# A minibinder against a bacterial PqqD family protein

A tyrosine on a β-strand sits in the middle of the binding site on this bacterial PqqD family protein. The binder, a 90-residue minibinder, pairs a strand with that one and lays two helices alongside. All structures here are models, and every outcome is a computed prediction, not a measurement.

Target sequence: MNKSKKSFKIADEVVVSKINDESVLLNLNTGIYFQVNDLGSFIISELSEFISLNSLQNKIMKNFDVTASECESDLLKFIEALEEKNLLHFQ

Starting binder: QKILDYIKEYLKFPDPDIRKKLKKIKESEKRKALMKYALKALSKLGDREEKIKFLAKFLDFVDEAEEKGFLENPEKAFEEFLKKFEEENQ

Here is the predicted structure of the unmutated complex.
């Protein structure tokens, strides 16, 4: 819930390949392999540099037809999932 | 409209030998570039067992390619790996 106060990016040990509008990720330290659809791929592309949760949400709403309440809730859950799988580095 | 639906597949490669060799990929940008080709190919395999087999054979190939100096052209190196891999799985 205080994640809106932090910036985060994809961890340096994660290799990302984009396939069409989707992405595949592999953490070279943990061996975790992760495939995401087009919305997930967009989010991953925005995580190439440190970014806040609020900035991420704004970019998603600019590019996808989602409501603010659904975006905020679902984005937080996605970021928590990435964190649990060791795909994020925090600043 | 559900952000949570964007996760399509998750798996963890548990074999310690595979994880050790994955850590070697970090040693150079050429190994990482080669790994990116392998990731793209992995996404097209529909079976967990096929992904594990593919990754294991790919990681052995990276060590061989380094010894022979083939890492200078990662795209061409990956094309050679694919040819070898497809021949073995005929």
């Amino acid at each position: 819930m205080n994640k809106s106060k932090k910036s985060f990016k994809i961890a340096d040990e994660v290799v990302v390949s984009k396939i069409n509008d989707e992405s595949v990720l592999l953490n070279l330290n943990t061996g975790i392999y992760f495939q995401v659809n087009d919305l997930g791929s967009f989010i991953i592309s925005e995580l190439s540099e440190f970014i806040s949760l609020n900035s991420l949400q704004n970019k998603i709403m600019k590019n996808f037809d989602v409501t603010a309440s659904e975006c905020e809730s679902d984005l937080l859950k996605f970021i928590e999932a990435l964190e649990e799988k060791n795909l994020l580095h925090f600043q | 409209q559900k952000i949570l639906d964007y996760i399509k597949e998750y798996l963890k490669f548990p074999d310690p030998d595979i994880r050790k060799k994955l850590k070697k990929i970090k040693e150079s940008e050429k190994r990482k570039a080669l790994m990116k080709y392998a990731l793209k190919a992995l996404s097209k395999l529909g079976d967990r067992e096929e992904k594990i087999k593919f990754l294991a054979k790919f990681l052995d190939f990276v060590d061989e390619a380094e010894e022979k100096g083939f890492l200078e052209n990662p795209e061409k190196a990956f094309e050679e790996f694919l040819k070898k891999f497809e021949e073995e799985n005929q």

The tyrosine is target Y33. To one side lies a hydrophobic patch around target F34, L39 and F78, which meets the binder's N-terminal loop and the start of its strand. To the other, target L28 and N29 meet the binder's first helix, while target V15, S17 and I19 meet the second. Mutations are always in the binder, and each variant is compared with the reference, the best design up to that point.

## 1. I7F

I7F is predicted to be neutral. On the binder strand, I7 rests against target F34 and F78. Phenylalanine keeps both and also reaches target V36, A81, L82 and K85. The patch evidently has room for a ring, but the wider contact brings no advantage, and the starting design remains the reference.

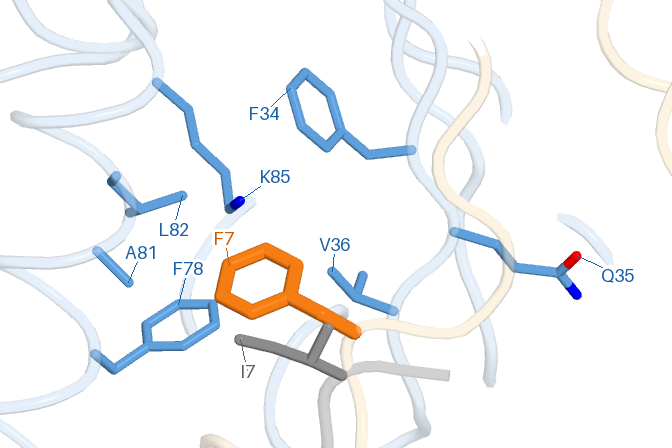
I7F near target F34, V36, F78 and L82, with the old side chain in gray, the new one in orange and target residues in blue. The close-ups each come from a single predicted structure, whose polar contacts are dashed; only those that persist from model to model count as bonds in the text.

## 2. K8G + L11I

The model rates K8G + L11I as harmless. Binder K8 forms a salt bridge with target E22 and a backbone hydrogen bond with Q35, whereas glycine only grazes Q35. Further along the strand, isoleucine keeps leucine's backbone bond and packing with target Y33. The salt bridge seems dispensable, as solvent-exposed ones often are.

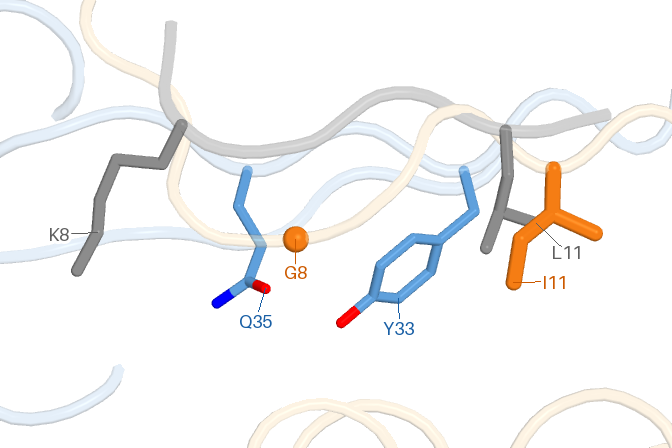
K8G + L11I by target Y33 and Q35, with the old binder laid onto the new pose.

## 3. L22I + I25V

L22I + I25V is expected to leave affinity unchanged. Both positions lie in the binder's first helix and touch target L28 before and after, and I22 additionally reaches target L26. These conservative swaps keep the contact hydrophobic, which may be all it requires.

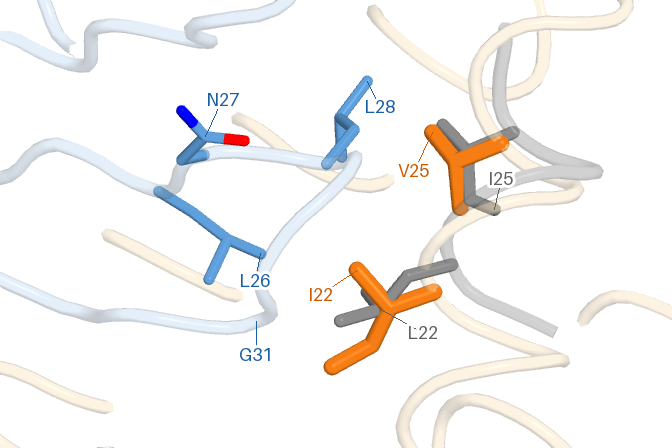
L22I + I25V beside target L26 and L28.

## 4. Y6E

With Y6E, the binder is about as likely to bind, by the model. In the N-terminal loop, Y6 makes a backbone hydrogen bond with target N37 and lies against L39, G40, I43 and F78. Glutamate holds no lasting contact. Binder L4 moves onto target F78, which may offset the missing ring.

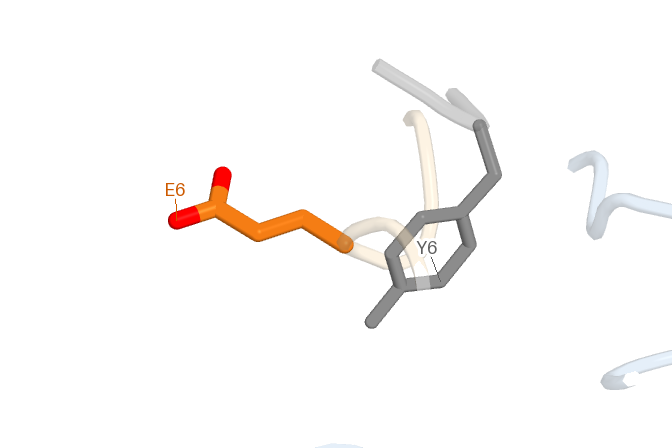
Y6E, with the old binder laid onto the new pose and no target residue close enough to draw.

## 5. K36E

Reversing a charge with K36E is predicted to be harmless. In the second helix, either residue touches target V15 and shares a backbone hydrogen bond with S17. Neither interaction needs the charged tip, which probably explains the tolerance.

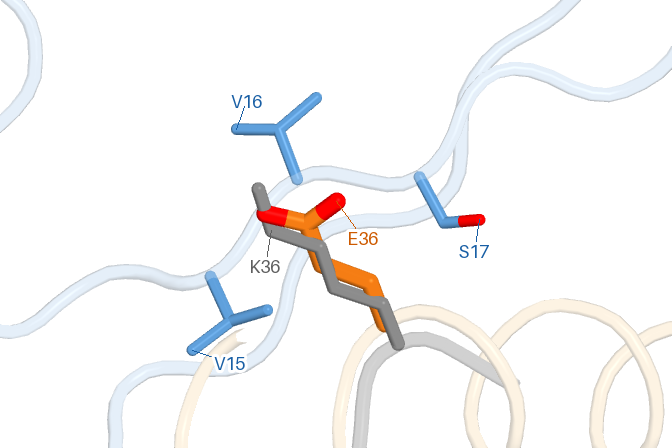
K36E next to target V15, V16 and S17.

## 6. K26Y

K26Y comes out neutral in the prediction. This first-helix lysine touches target L28 and hydrogen-bonds to N29. Tyrosine keeps L28, gives up the bond and reaches target D12 and E13, apparently an even trade.

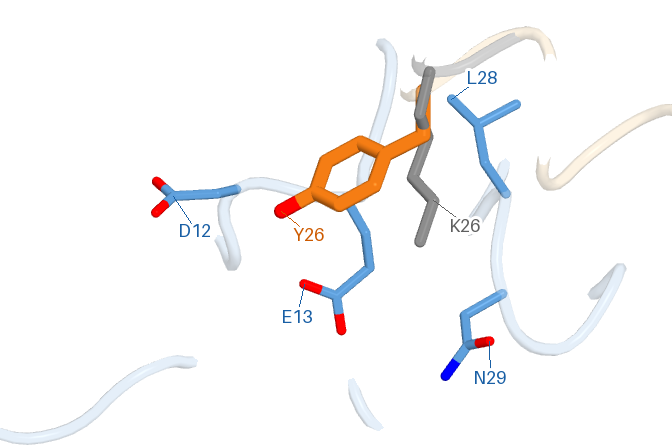
K26Y among target D12, E13, L28 and N29.

## 7. Y6S + L42A

No change in affinity is expected from Y6S + L42A. Serine retains the backbone bond with target N37 and the contact with L39, but loses the rest of tyrosine's packing. In the second helix, leucine and alanine alike only brush target Y33. As with Y6E, the ring at binder position 6 appears optional.

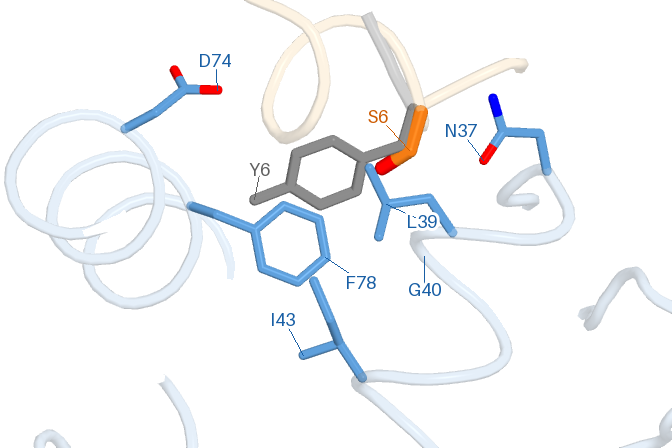
Y6S with target N37, L39, I43 and F78.

## 8. Y10T + S43A

Y10T + S43A is predicted to be beneficial and becomes the new reference. On the strand, Y10 lies against target I32, F34 and K85. Threonine instead touches Q35 and hydrogen-bonds to the backbone of Y33, including through its own backbone. In the second helix, S43 has only glancing contacts, while alanine gains a backbone hydrogen bond with target Y33. Binder R19 also picks up bonds to the backbone of target N29 and T30.

Threonine favors strands and alanine favors helices, so each may help the binder settle around target Y33. Because they arrive together, neither can be credited alone.

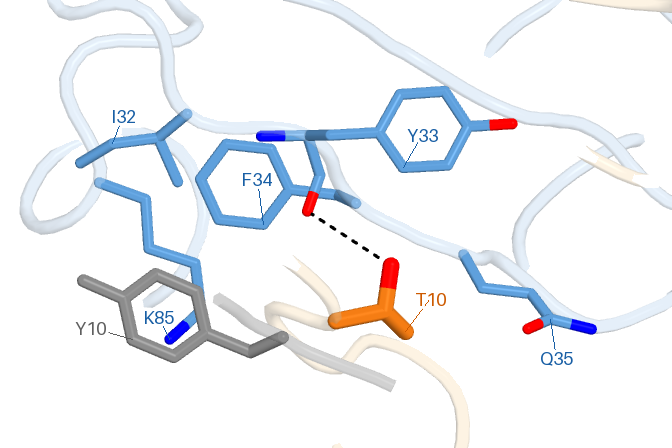
Y10T by target I32, Y33, F34, Q35 and K85.

## 9. E9D + K40R

The prediction for E9D + K40R is neutral. In the reference, strand residue E9 touches target I32 and F34. The shorter aspartate touches Y33 and pairs its backbone with Q35, while binder T10 loses its backbone pairing with Y33. In the second helix, arginine keeps lysine's contact with target I19 and adds a hydrogen bond to S17. Gains and losses seem to balance.

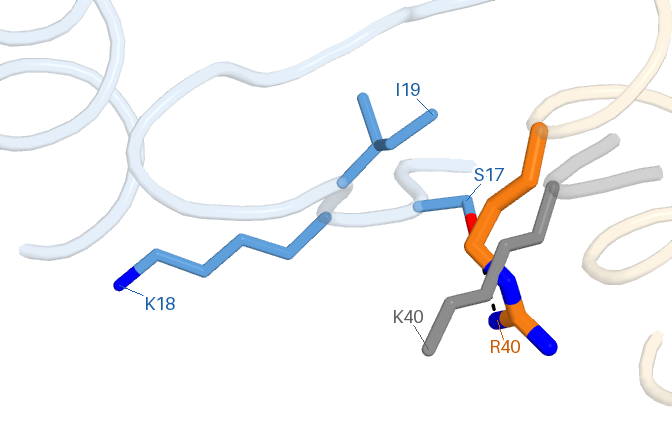
K40R near target S17, K18 and I19.

## 10. I3M + I7V

I3M + I7V is predicted to be harmless. In the N-terminal loop, I3 touches target D74 and F78, and methionine trades F78 for L39, C71 and L75. Valine at position 7 keeps isoleucine's contacts with target F34, V36, F78 and K85 and adds L82. Together with I7F, this suggests that the patch accepts nonpolar side chains of varied size.

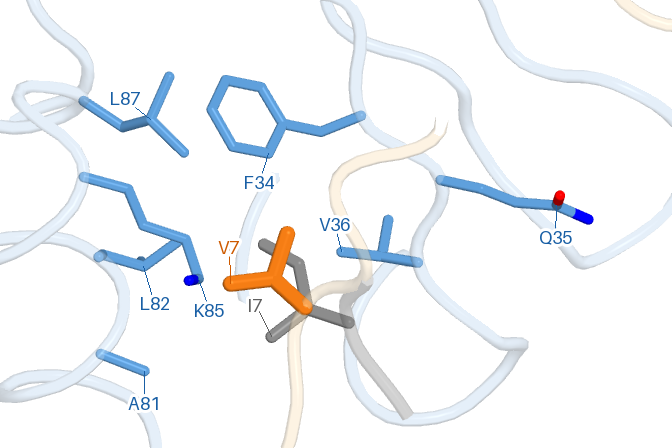
I7V against target F34, V36, L82 and K85.

## 11. I25E

I25E is expected to reduce affinity, so it is not kept. Glutamate still touches target L28, but places a carboxylate where isoleucine offers a nonpolar surface. Since valine is tolerated here in variant 3, the likely cost is a charge, partly shielded from water, against a leucine.

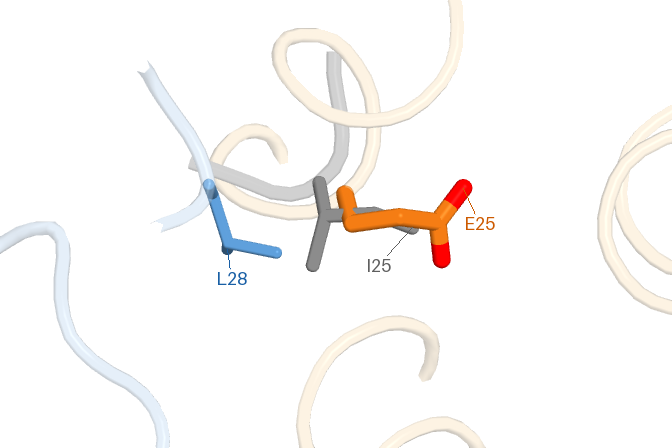
I25E beside target L28.

## 12. K2R + R19Y

K2R + R19Y makes the binder less likely to bind, by the model. Lysine and arginine at position 2 both merely skim target D74. In the first helix, R19 hydrogen-bonds to the backbone of target N29 and T30, while tyrosine lies against T30 and G31 without those bonds. A rigid ring may fit this loop poorly, although the pair does not isolate the cause.

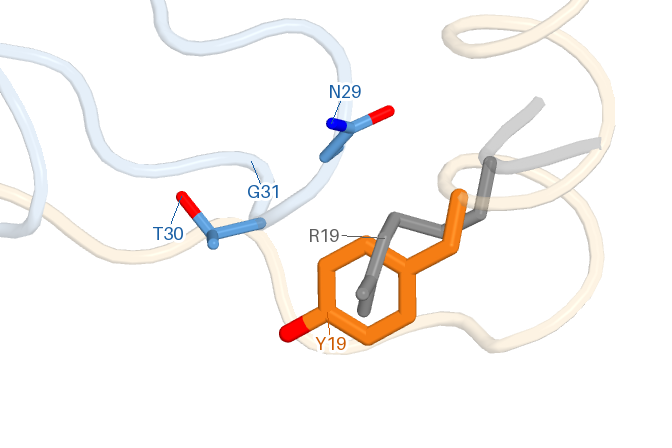
R19Y at target N29, T30 and G31.

## 13. Q1F + K36Y

Q1F + K36Y is predicted to be deleterious. Position 1 has no stable target contact with either residue. Y36 keeps the backbone bond with target S17 but shifts its packing from V15 to S17, and binder L39 and A43 lose their backbone bonds with target Y33. Given that K36E is tolerated, the ring's bulk may displace the second helix, but Q1F could also contribute.

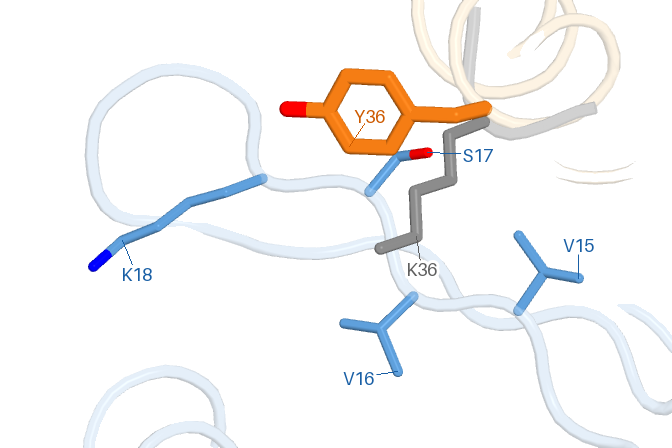
K36Y alongside target V15, S17 and K18.

## 14. L11I + K12I

The model finds L11I + K12I neutral. I11 again preserves the backbone bond and packing with target Y33. Its strand neighbor K12 rests on target I32, whereas isoleucine hardly reaches G31 or I32. Adding hydrophobicity at position 12 thus yields no firmer contact.

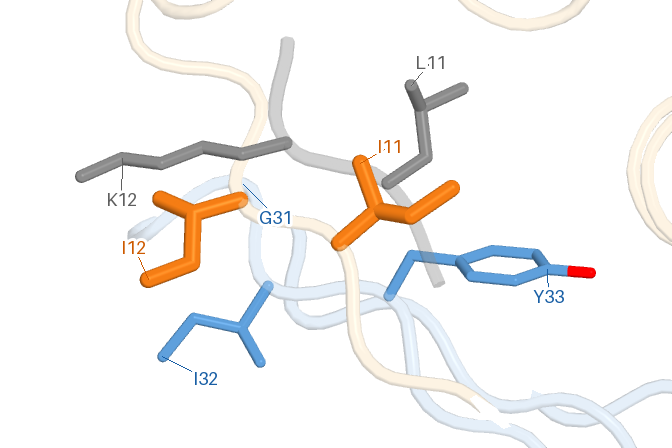
L11I + K12I along target G31, I32 and Y33.

## 15. K40Q

Affinity is expected to hold steady with K40Q. Glutamine keeps the contact with target I19 and adds hydrogen bonds to S17 and the backbone of K18. As with arginine, the extra bonding brings no gain, perhaps because it only replaces bonds to water.

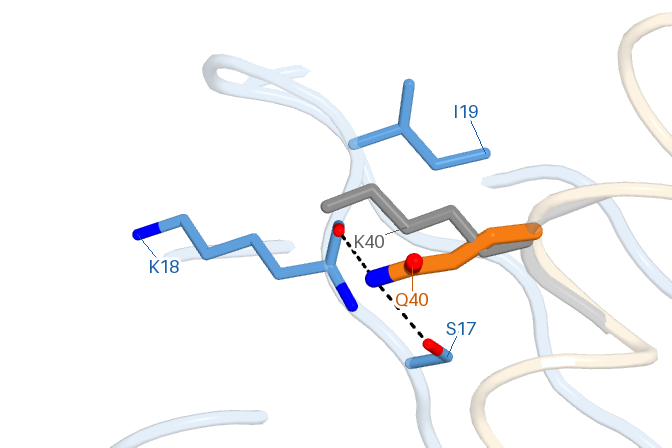
K40Q with target S17, K18 and I19.

## 16. T10Y + R19I

T10Y + R19I is predicted to be harmless, and the reference stays as it is. Restoring tyrosine exchanges threonine's hydrogen bonds with target Y33 for packing on F34 and K85. I19 loses arginine's bonds to target N29 and T30 and scarcely meets that loop. Neither T10 nor R19 therefore looks indispensable, and the loss of R19's bonds alone is unlikely to explain variant 12.

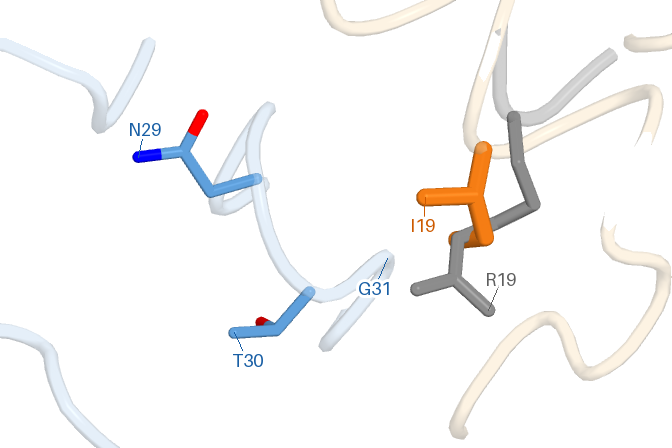
R19I near target N29, T30 and G31.

## 17. F13I

F13I is expected to enhance affinity and is carried forward as the reference. In the loop just after the binder strand, F13 touches target L26 and shares a backbone hydrogen bond with G31. Isoleucine keeps that bond and lies against G31 instead. Elsewhere, binder K40 gains contact with target S17, and binder M35 leaves target L26. A smaller, branched side chain may sit more comfortably at the end of the strand, though the contacts do not clearly account for the gain.

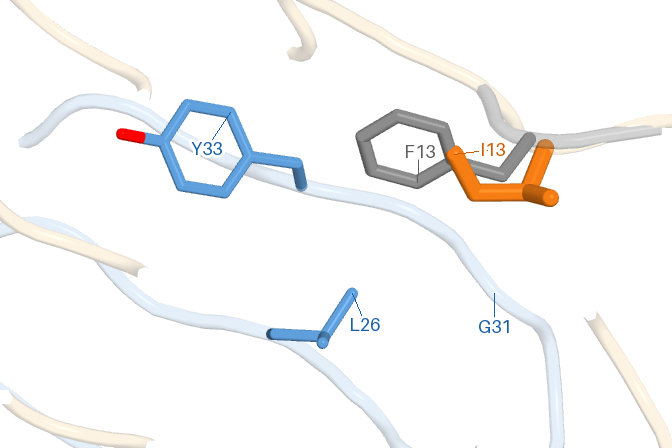
F13I among target L26, G31 and Y33.

## 18. L11I

On its own, L11I is predicted to be harmful and is not kept. The backbone bond and packing with target Y33 persist, while binder I7 loses target V36 and K85, and binder E9 loses target I32. Similar losses occur in neutral variants, so they do not explain the result. L11I is tolerated in variants 2 and 14, which both have F13 and a second mutation, so its effect may depend on its neighbors.

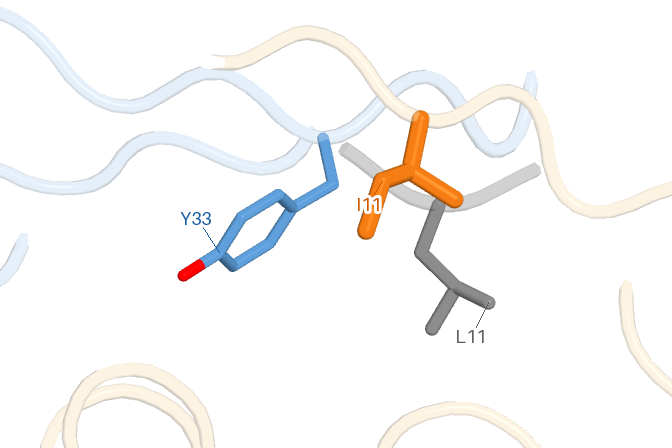
L11I against target Y33.

## The final design

The best design is variant 17, which carries Y10T + F13I + S43A. It is predicted to bind far better than the starting design, with a confidently modeled interface.

Final binder: QKILDYIKETLKIPDPDIRKKLKKIKESEKRKALMKYALKALAKLGDREEKIKFLAKFLDFVDEAEEKGFLENPEKAFEEFLKKFEEENQ

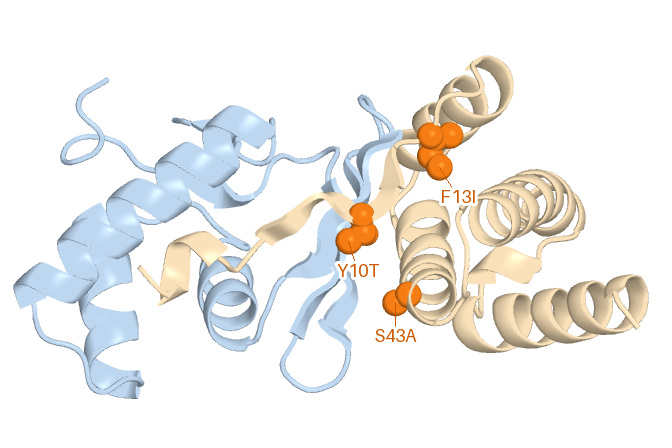
The final complex, with the target in pale blue, the binder in pale orange and the side chains that differ from the start as orange spheres.

## What the target wants from a binder

The predictions favor a binder built around target Y33 and its strand. Binder positions 8, 10, 11 and 13 pair their backbones with target Q35, Y33 and G31, while binder L11, L39 and A43 gather around the tyrosine. Threonine at 10 and alanine at 43 are favored as a pair, isoleucine is preferred to phenylalanine at 13, and with I13 in place, leucine is preferred at 11.

Nonpolar side chains suit position 7, on the patch around target F34 and F78, and positions 22 and 25, against target L28. Position 6 tolerates small or acidic residues, and position 40 accepts several long polar ones. Extra packing at 7 and extra hydrogen bonds at 40 bring no predicted benefit.

The clearest thing to avoid is a negative charge at 25, facing target L28. The predictions also count against tyrosine at 19 or 36, with less certainty because each appears only alongside another mutation.